Side-chain replacements in a nanobody directed at the InsI transposase

The target was the integrase catalytic domain of transposase InsI for insertion sequence element IS30D, from Escherichia coli.

Target sequence: VNGTPIHERSRNIDNRRSLGHWEGDLVSGTKNSHIATLVDRKSRYTIILRLRGKDSVSVNQALTDKFLSLPSELRKSLTWDRGMELARHLEFTVSTGVKVYFCDPQSPWQRGTNENTNGLIRQYFPKKTCLAQYTQHELDLVAAQLNNRPRKTLKFKTPKEIIERGV

Starting nanobody, numbered sequentially along the chain: EVQLVESGGGVVQPGGSLRLSCAASGFTFSDHVMSWVRQAPGKGPEWVSSIGRGGSLKMYADSVKGRFTISRDNSKNTLYLQMNSLRPEDTALYYCAKDAGMKFRFERSSQGTLVTVSS

The predicted pose of the binder on its target:
């Protein structure tokens, strides 16, 4: 995938000082099922998206629809792995105004926020789970539980509290 | 018409156990998230637990986590709540709700079942 490398990401995104800078990831289940996770780097606020597939059309549609539902203050950037699922990232940026950055290969430290949240998500969705069985409503309930959980890294505030203060 | 009928409430001592049931009819039970909600005397409704359509996705309020277990039997259109290690603050009218989540605004469509925990 041709795109903007992560090292061109501004210092403000790297230091987690402003809302609207998301880390995205694909989470796989059994039977070729997938969901997308989006985690805001400042607040740790989590959005979980049902996907029809991991192809670029399905992923682009789900991301575009979701980001267009967000206030403009939350539509700044998205950092993603270099998978082909974001081959349509330019269409996404034109539609939403959200700039996409791609991680370097084999550089897990560049997406530390999503890695921590994926561990929490696996408490609800173990690796032996078919993710296609869940509706968007069910995924939203899991996200709500994560977003109402106090986090040590947020001085025991919840992600919901942090994101609501900044919007 | 959606109908939800709760049973299994009663009076128990602190530390005791109860199992609540909610019999559902009038809708396709297996297509819906189901929830338990409770309302203590003089207080507003409090979400307790939710369970996804297939029964594998379970969520709990922090106040009951580790003590209560939600389950469902889609072949019997029945929702369950196993309540262990009951405390006086668990005293409430318990009722089930279709599609309710962690929201604090619930429209009750059933009479509920009363749980009283006292020594």
């Amino acid at each position: 995938v041709n795109g903007t490398p992560i090292h061109e990401r501004s210092r403000n995104i790297d230091n987690r000082r402003s809302l609207g800078h998301w880390e995205g990831d694909l989470v796989s289940g059994t039977k070729n099922s997938h969901i997308a996770t989006l985690v805001d780097r400042k607040s740790r606020y989590t959005i979980i998206l049902r996907l029809r597939g991991k192809d670029s059309v399905s992923v682009n549609q789900a991301l575009t629809d979701k980001f267009l539902s967000l206030p403009s203050e939350l539509r700044k950037s998205l950092t993603w792995d270099r998978g082909m699922e974001l081959a349509r990232h330019l269409e996404f940026t034109v539609s939403t105004g959200v700039k996409v950055y791609f991680c370097d290969p084999q550089s897990p430290w560049q997406r530390g926020t999503n890695e921590n949240t994926n561990g929490l998500i696996r408490q609800y969705f173990p690796k032996k789970t078919c993710l296609a069985q869940y509706t968007q409503h069910e995924l939203d309930l899991v996200a709500a539980q994560l977003n109402n959980r106090p986090r040590k890294t947020l001085k025991f505030k919840t992600p919901k509290e942090i994101i609501e203060r900044g919007v | 018409e959606v109908q939800l009928v709760e049973s299994g409430g009663g009076v128990v001592q602190p530390g005791g156990s109860l199992r609540l049931s909610c019999a559902a009819s009038g809708f396709t039970f297996s297509d819906h998230v189901m929830s338990w909600v409770r309302q203590a005397p003089g207080k507003g409704p409090e979400w307790v637990s939710s369970i996804g359509r297939g029964g594998s996705l379970k969520m709990y309020a922090d106040s009951v986590k580790g003590r209560f277990t939600i389950s469902r039997d889609n072949s019997k259109n029945t929702l369950y709540l196993q309540m262990n290690s009951l405390r006086p603050e668990d005293t409430a009218l318990y009722y089930c709700a279709k599609d309710a989540g962690m929201k604090f605004r619930f429209e009750r469509s059933s009479q509920g079942t009363l749980v009283t925990v006292s020594s």

All structures and binding outcomes described here were computed predictions, and none was measured experimentally.

The first variant, Ser56→Asp/Gly101→Tyr/Phe104→Arg, had about the same predicted affinity as the starting design, which remained the reference. The nanobody nevertheless adopted a different pose. Position 56, in its second complementarity-determining region (CDR2), lost a hydrogen bond to target Tyr134. In CDR3, Tyr101 hydrogen-bonded to the target backbone at Thr96, Gly97 and Val98, and Arg104 formed a salt bridge with target Glu73.

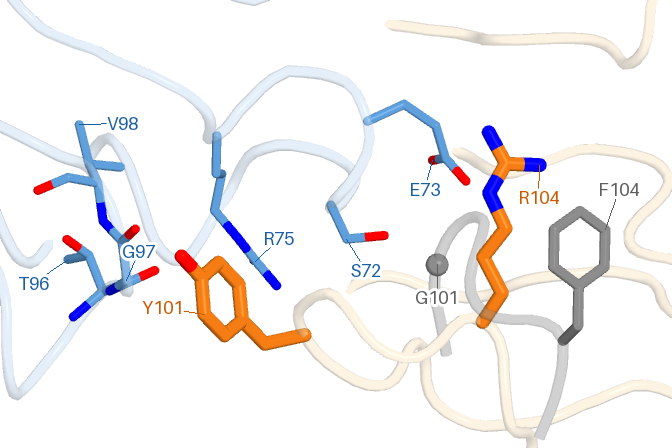
Gly101→Tyr and Phe104→Arg with the old binder laid onto the new pose, showing old side chains in gray, new ones in orange and target residues, including Glu73, Arg75 and Thr96, in blue. Each close-up shows one of several predicted models, with close polar atoms joined by dashes; only those that persist from model to model count as bonds in the text.

Ala100→Lys/Gly101→Tyr/Phe104→Arg, confined to CDR3, left predicted binding essentially unchanged. Whereas Gly101 had only grazed target Leu141, the tyrosine lay against Leu141 and Ala144. Neither new basic residue found a steady partner, and binder Val33 and Met59 lost their packing on target Leu141 and Gln145, respectively, perhaps cancelling the gain.

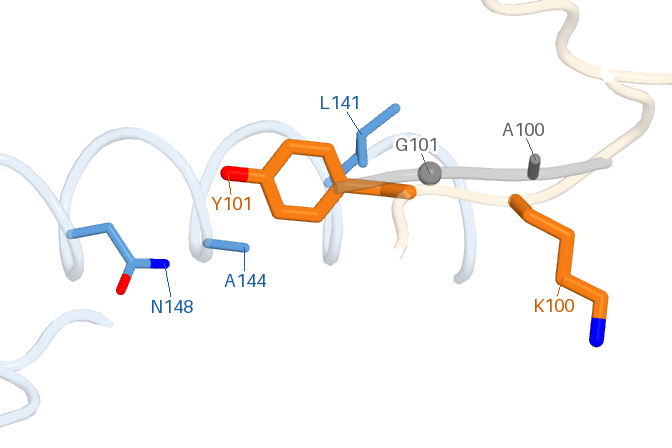
Gly101→Tyr and Ala100→Lys with target Leu141, Ala144 and Asn148.

With Gly54→Leu/Ser56→Asp/Gly101→Tyr, the modelled interface neither improved nor deteriorated appreciably. Leu54 reached target Gln133, Asp56 kept the hydrogen bond to target Tyr134, and Tyr101 settled along the target helix at Leu141, Ala144 and Gln145. Against these additions, binder Val33 and Leu57 no longer rested on target Glu138.

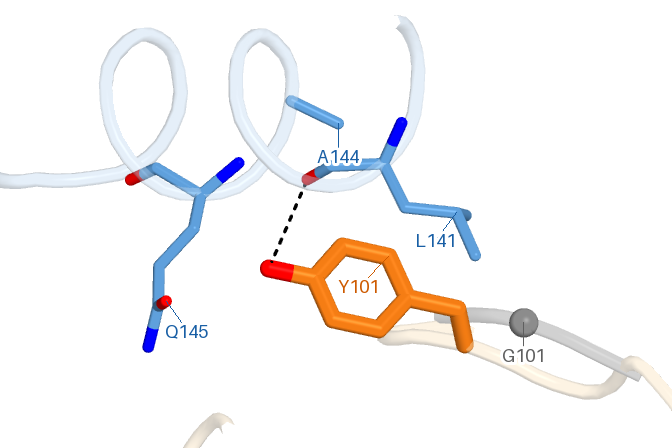
Gly101→Tyr with target Leu141, Ala144 and Gln145.

Gly54→Leu/Ala100→Lys/Gly101→Tyr was predicted to bind about as well as the reference. Unlike the alanine, Lys100 engaged target His137 and Leu141, while Leu54 met target Gln133 and Tyr101 hydrogen-bonded to target Asn148. Binder Met102, however, lost its packing on target Gln145 and Asn148, so one set of contacts appeared to have been traded for another.

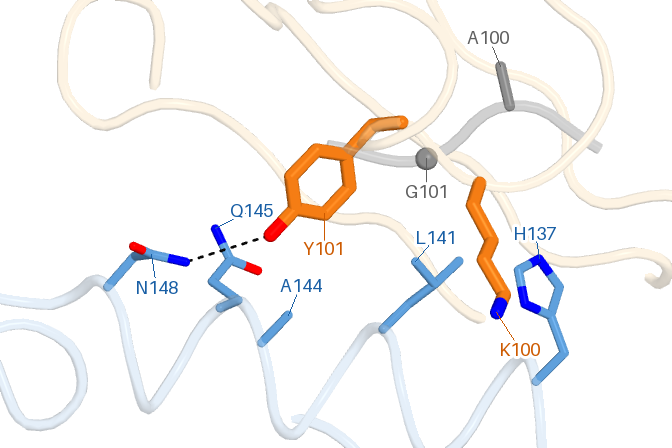
Gly101→Tyr and Ala100→Lys with target His137, Leu141, Ala144 and Asn148.

For Gly54→Leu/Gly101→Tyr/Phe104→Arg, predicted affinity was slightly higher, and this variant became the reference. Tyr101 covered target Leu141 with a ring that glycine lacked, and binder Arg53 added packing to its existing salt bridge with target Glu138. Leu54 only brushed the target, and Arg104, like the phenylalanine, made no lasting contact. The benefit may have come from adding packing while giving up little, but no single replacement could be credited.

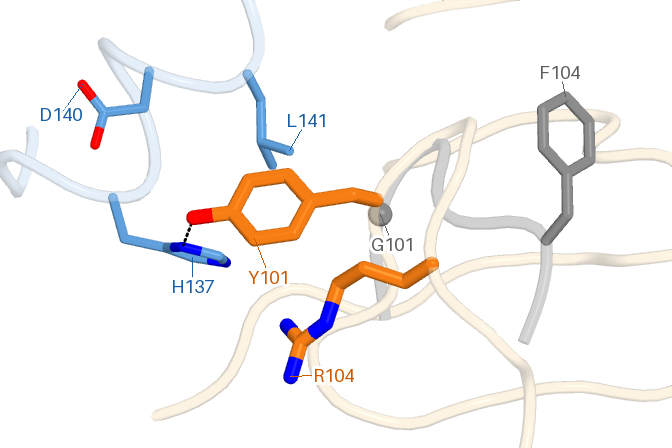
Gly101→Tyr and Phe104→Arg with target His137, Asp140 and Leu141.

Val33→Leu/Leu57→Lys/Met102→Val was predicted to diminish binding greatly, and the nanobody could not be placed reliably. In the reference, Val33 of CDR1 fitted against target His137, Glu138 and Leu141, and Met102 against target Ala144 and Asn148. Leu57 of CDR2 occupied a largely hydrophobic target patch that included Tyr124, Phe125, Tyr134 and Val142. Burying a charged lysine there was plausibly costly, although the larger residue at 33 or the shorter one at 102 may also have contributed.

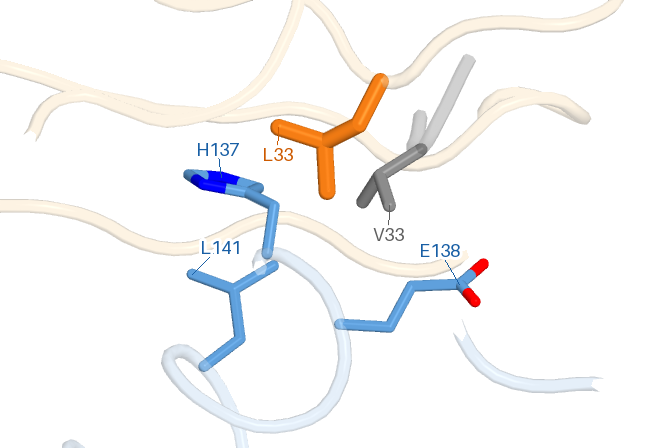
Val33→Leu with target His137, Glu138 and Leu141.

After Arg53→Gln/Tyr101→Leu/Arg104→His, the modelled interface deteriorated severely, leaving no dependable pose. Arg53 of CDR2 had hydrogen-bonded to the backbone of target Gln133, lain against Thr135 and paired with the charge of Glu138. A shorter, neutral glutamine could not supply that salt bridge, which was a likely cause, though the aromatic ring at binder position 101 was removed at the same time.

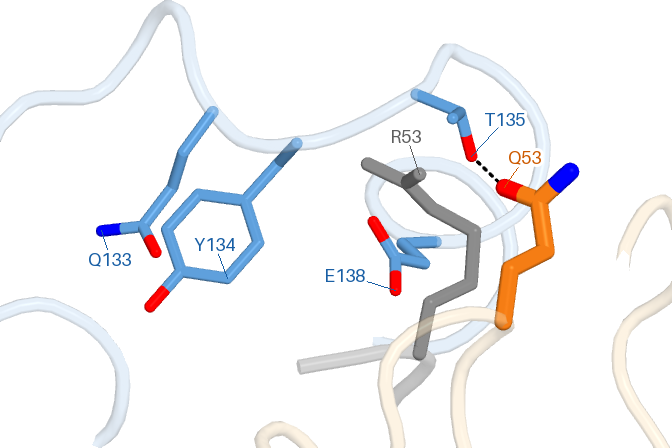
Arg53→Gln with target Gln133, Tyr134, Thr135 and Glu138.

The CDR2 variant Gly52→Asn/Arg53→Asn/Ser56→Asn had far lower predicted affinity and an uncertain placement. It again removed the charged partner of target Glu138, and it altered the serine that had hydrogen-bonded to target Gln133 and Tyr134. Because Gly52 had lain just within reach of target Glu138, a side chain there may also have crowded the loop.

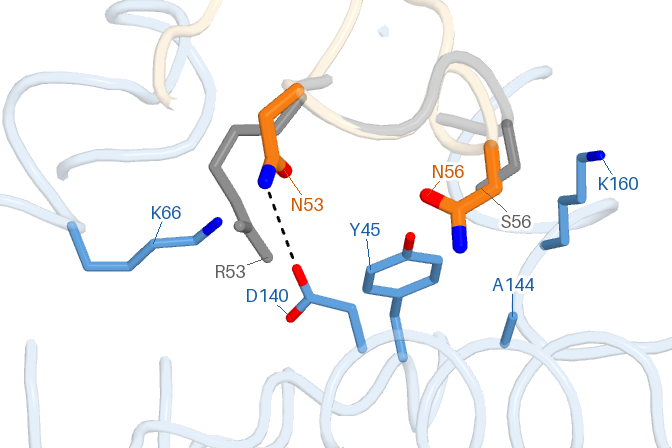
Arg53→Asn and Ser56→Asn with target Tyr45, Lys66, Asp140, Ala144 and Lys160, the old binder laid onto the new pose.

Ser56→Asp/Ala100→Lys/Lys103→Gly was predicted to boost binding slightly, and all three replacements were carried forward. Asp56 gave up the serine's hydrogen bond to target Gln133, but kept the one to Tyr134 and also packed against that residue. Lys100 and Gly103 had no steady partners, yet binder Met102 now lay on target Asp140, suggesting an indirect effect on the shape of CDR3.

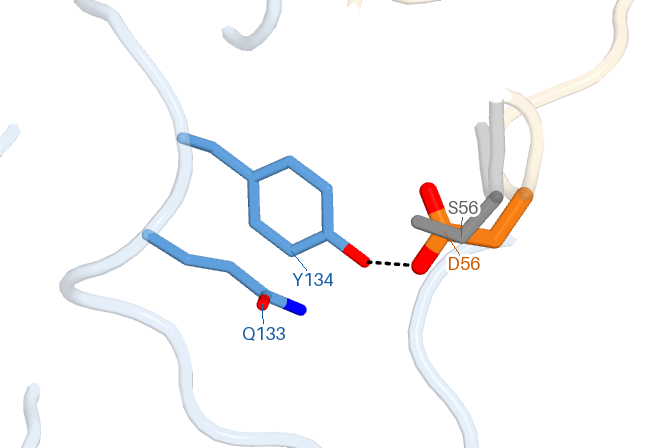
Ser56→Asp with target Gln133 and Tyr134.

Asp56→Ser/Met102→Pro/Arg104→Tyr left predicted affinity roughly level with the new reference. Ser56 made only glancing contact with target Tyr134, as did Tyr104 with target His137. Pro102 met target Asn148 instead of Asp140, while binder Tyr101 gained packing on target His137 and Asp140. These gains were possibly offset by binder Val33 loosening from target Glu138 and Leu141, and binder Leu57 from target Phe125.

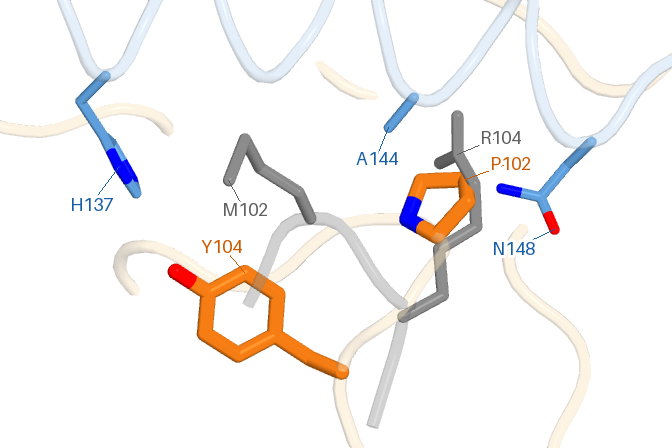
Met102→Pro and Arg104→Tyr with target His137, Ala144 and Asn148, the old binder laid onto the new pose.

Arg53→Tyr/Met59→Asp/Met102→Arg was predicted to diminish binding sharply, and no trustworthy pose emerged. Tyrosine offered bulk at position 53, but no positive charge to pair with target Glu138. Met59 had rested on target Leu141 and Gln145, a partly nonpolar surface that a short, charged aspartate probably suited poorly. Arg102 might in principle have paired with target Asp140, where the methionine had lain, but it did not rescue the variant.

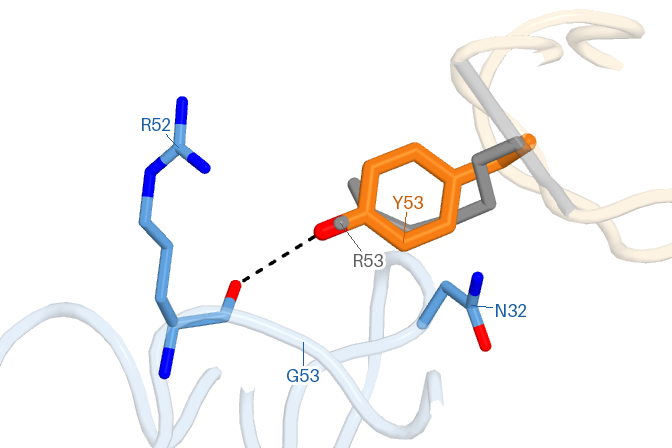
Arg53→Tyr with target Asn32, Arg52 and Gly53, the old binder laid onto the new pose.

With Leu54→Gly/Met102→Glu/Arg104→Phe, predicted affinity was lower. Restoring glycine at 54 removed the packing on target Gln133. Glu102 hydrogen-bonded to target Gln145 and lay against Asn148 rather than the methionine's partner, Asp140, whose like charge may have repelled it. Binder Val33, Leu57 and Tyr101 changed contacts just as they had with Asp56→Ser/Met102→Pro/Arg104→Tyr, so those shifts alone did not explain the decline.

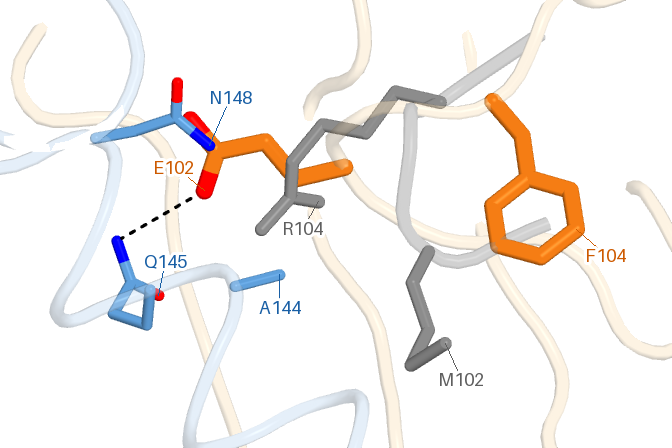
Met102→Glu and Arg104→Phe with target Ala144, Gln145 and Asn148, the old binder laid onto the new pose.

On introducing Asp56→Asn/Met102→Pro/Gly103→Phe, the modelled interface improved greatly, and this variant became the reference. Asn56 preserved the hydrogen bond to target Tyr134 without the aspartate's charge. Neither Pro102 nor Phe103 touched the target consistently, but their neighbour Tyr101 now spread over target Leu141, Ala144 and Asp140, the last formerly met by binder Met102. Adding a proline and removing a glycine both restrict a backbone, so a stiffer CDR3 may have held the tyrosine against the helix. Pro102 had brought no net gain in an earlier combination, however, and the contributions of the three replacements could not be separated.

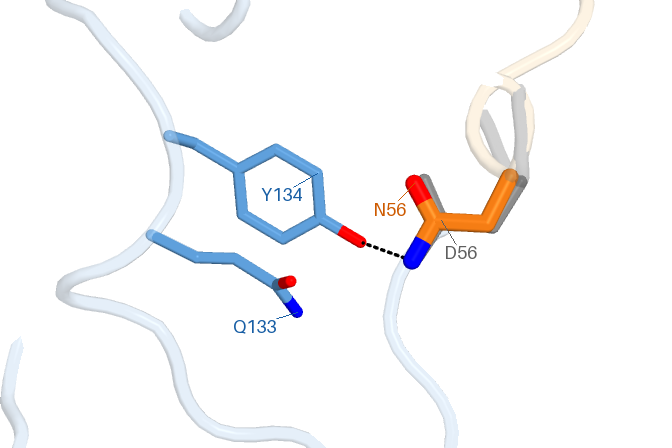
Asp56→Asn with target Gln133 and Tyr134.

Arg53→Tyr/Tyr101→Val/Arg105→Tyr gave far lower predicted affinity, with no well-defined placement. Besides removing the salt bridge to target Glu138, it exchanged the ring at binder position 101 for a valine that was probably too small to span target Asp140, Leu141 and Ala144. Binder Arg105 had only skimmed target Leu141, making its replacement a less obvious cause.

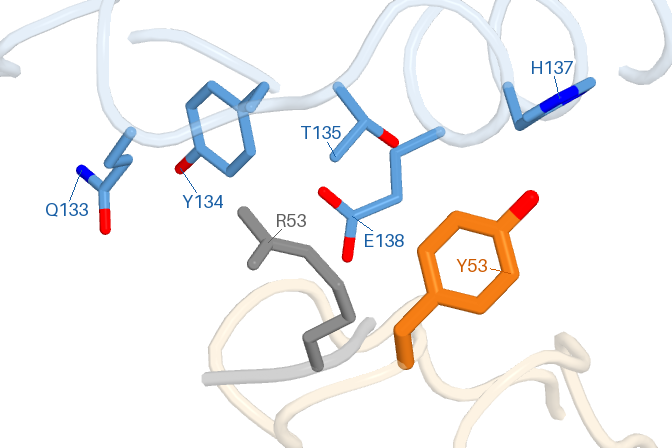
Arg53→Tyr with target Gln133, Tyr134, Thr135, His137 and Glu138.

With Arg53→Asn/Asp99→Thr/Tyr101→Ile, the modelled interface deteriorated drastically and the pose became uncertain. Binder Asp99 had hydrogen-bonded to target His137 and lain against both His137 and Leu141, an arrangement that a neutral, branched threonine may not have reproduced. Since the charge at 53 and the ring at 101 were lost as well, CDR2 and CDR3 had presumably both lost their hold on the helix.

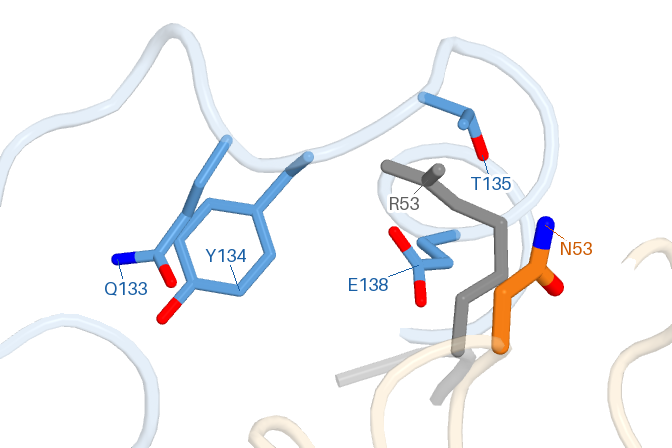
Arg53→Asn with target Gln133, Tyr134, Thr135 and Glu138.

Arg53→Asn/Asn56→Ile/Met59→Leu was predicted to diminish binding severely, and the nanobody found no reliable position even though CDR3 was intact. An isoleucine side chain could not make the asparagine's hydrogen bond to target Tyr134, and a branched leucine may have fitted target Leu141 and Gln145 less well than the flexible methionine. Loss of binder Arg53 remained the simplest explanation, since every variant lacking it fared far worse, although it was never replaced alone.

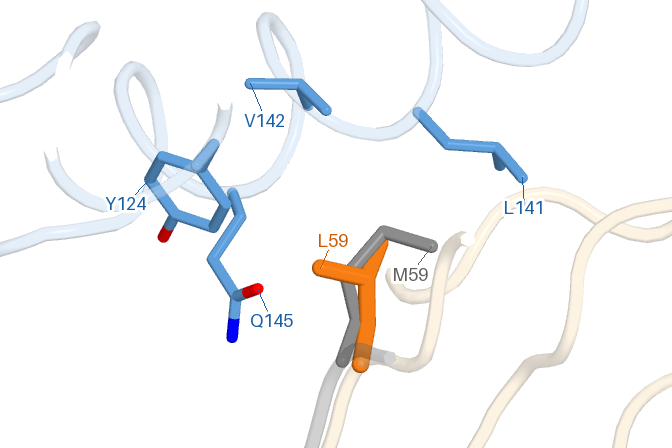
Met59→Leu with target Tyr124, Leu141, Val142 and Gln145.

The best design overall was therefore the reference produced by Asp56→Asn/Met102→Pro/Gly103→Phe. It differed from the starting nanobody by Gly54→Leu/Ser56→Asn/Ala100→Lys/Gly101→Tyr/Met102→Pro/Lys103→Phe/Phe104→Arg. Its predicted affinity was far higher than at the start, and its interface was modelled with confidence.

Final nanobody sequence: EVQLVESGGGVVQPGGSLRLSCAASGFTFSDHVMSWVRQAPGKGPEWVSSIGRLGNLKMYADSVKGRFTISRDNSKNTLYLQMNSLRPEDTALYYCAKDKYPFRRFERSSQGTLVTVSS

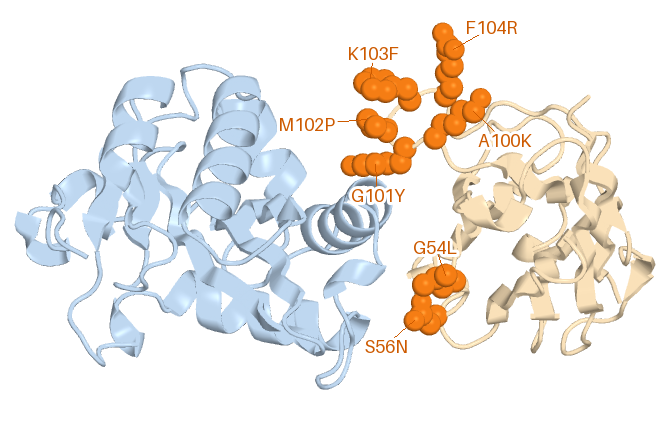
The whole final complex, with the target in pale blue, the binder in pale orange and the side chains that differ from the start as orange spheres.

Taken together, the predictions favored a binder that covered the target helix from His137 to Gln145, along with the adjoining surface around Tyr124 and Tyr134. The most consistent preference was for arginine at binder position 53, long and positive enough to pair with target Glu138 while reaching the backbone of Gln133. Around it lay nonpolar binder residues: a compact valine at 33 against target His137, Glu138 and Leu141, leucine at 57 in the patch formed by target Tyr124, Tyr134 and Val142, methionine at 59 on target Leu141 and Gln145, and leucine at 54 beside target Gln133. A small polar residue at binder position 56, asparagine in the best design, supplied a hydrogen bond to target Tyr134.

In CDR3, the predictions favored keeping aspartate at 99 beside target His137 and placing tyrosine at 101 across target Asp140, Leu141 and Ala144. The tyrosine did not guarantee a gain, and fared best when followed by proline and phenylalanine, which may have shaped the loop without binding directly. The predictions disfavored combinations that removed Arg53, put a charge at binder position 57, 59 or 102, enlarged Val33 or made Tyr101 aliphatic, although each of these replacements was examined only alongside others.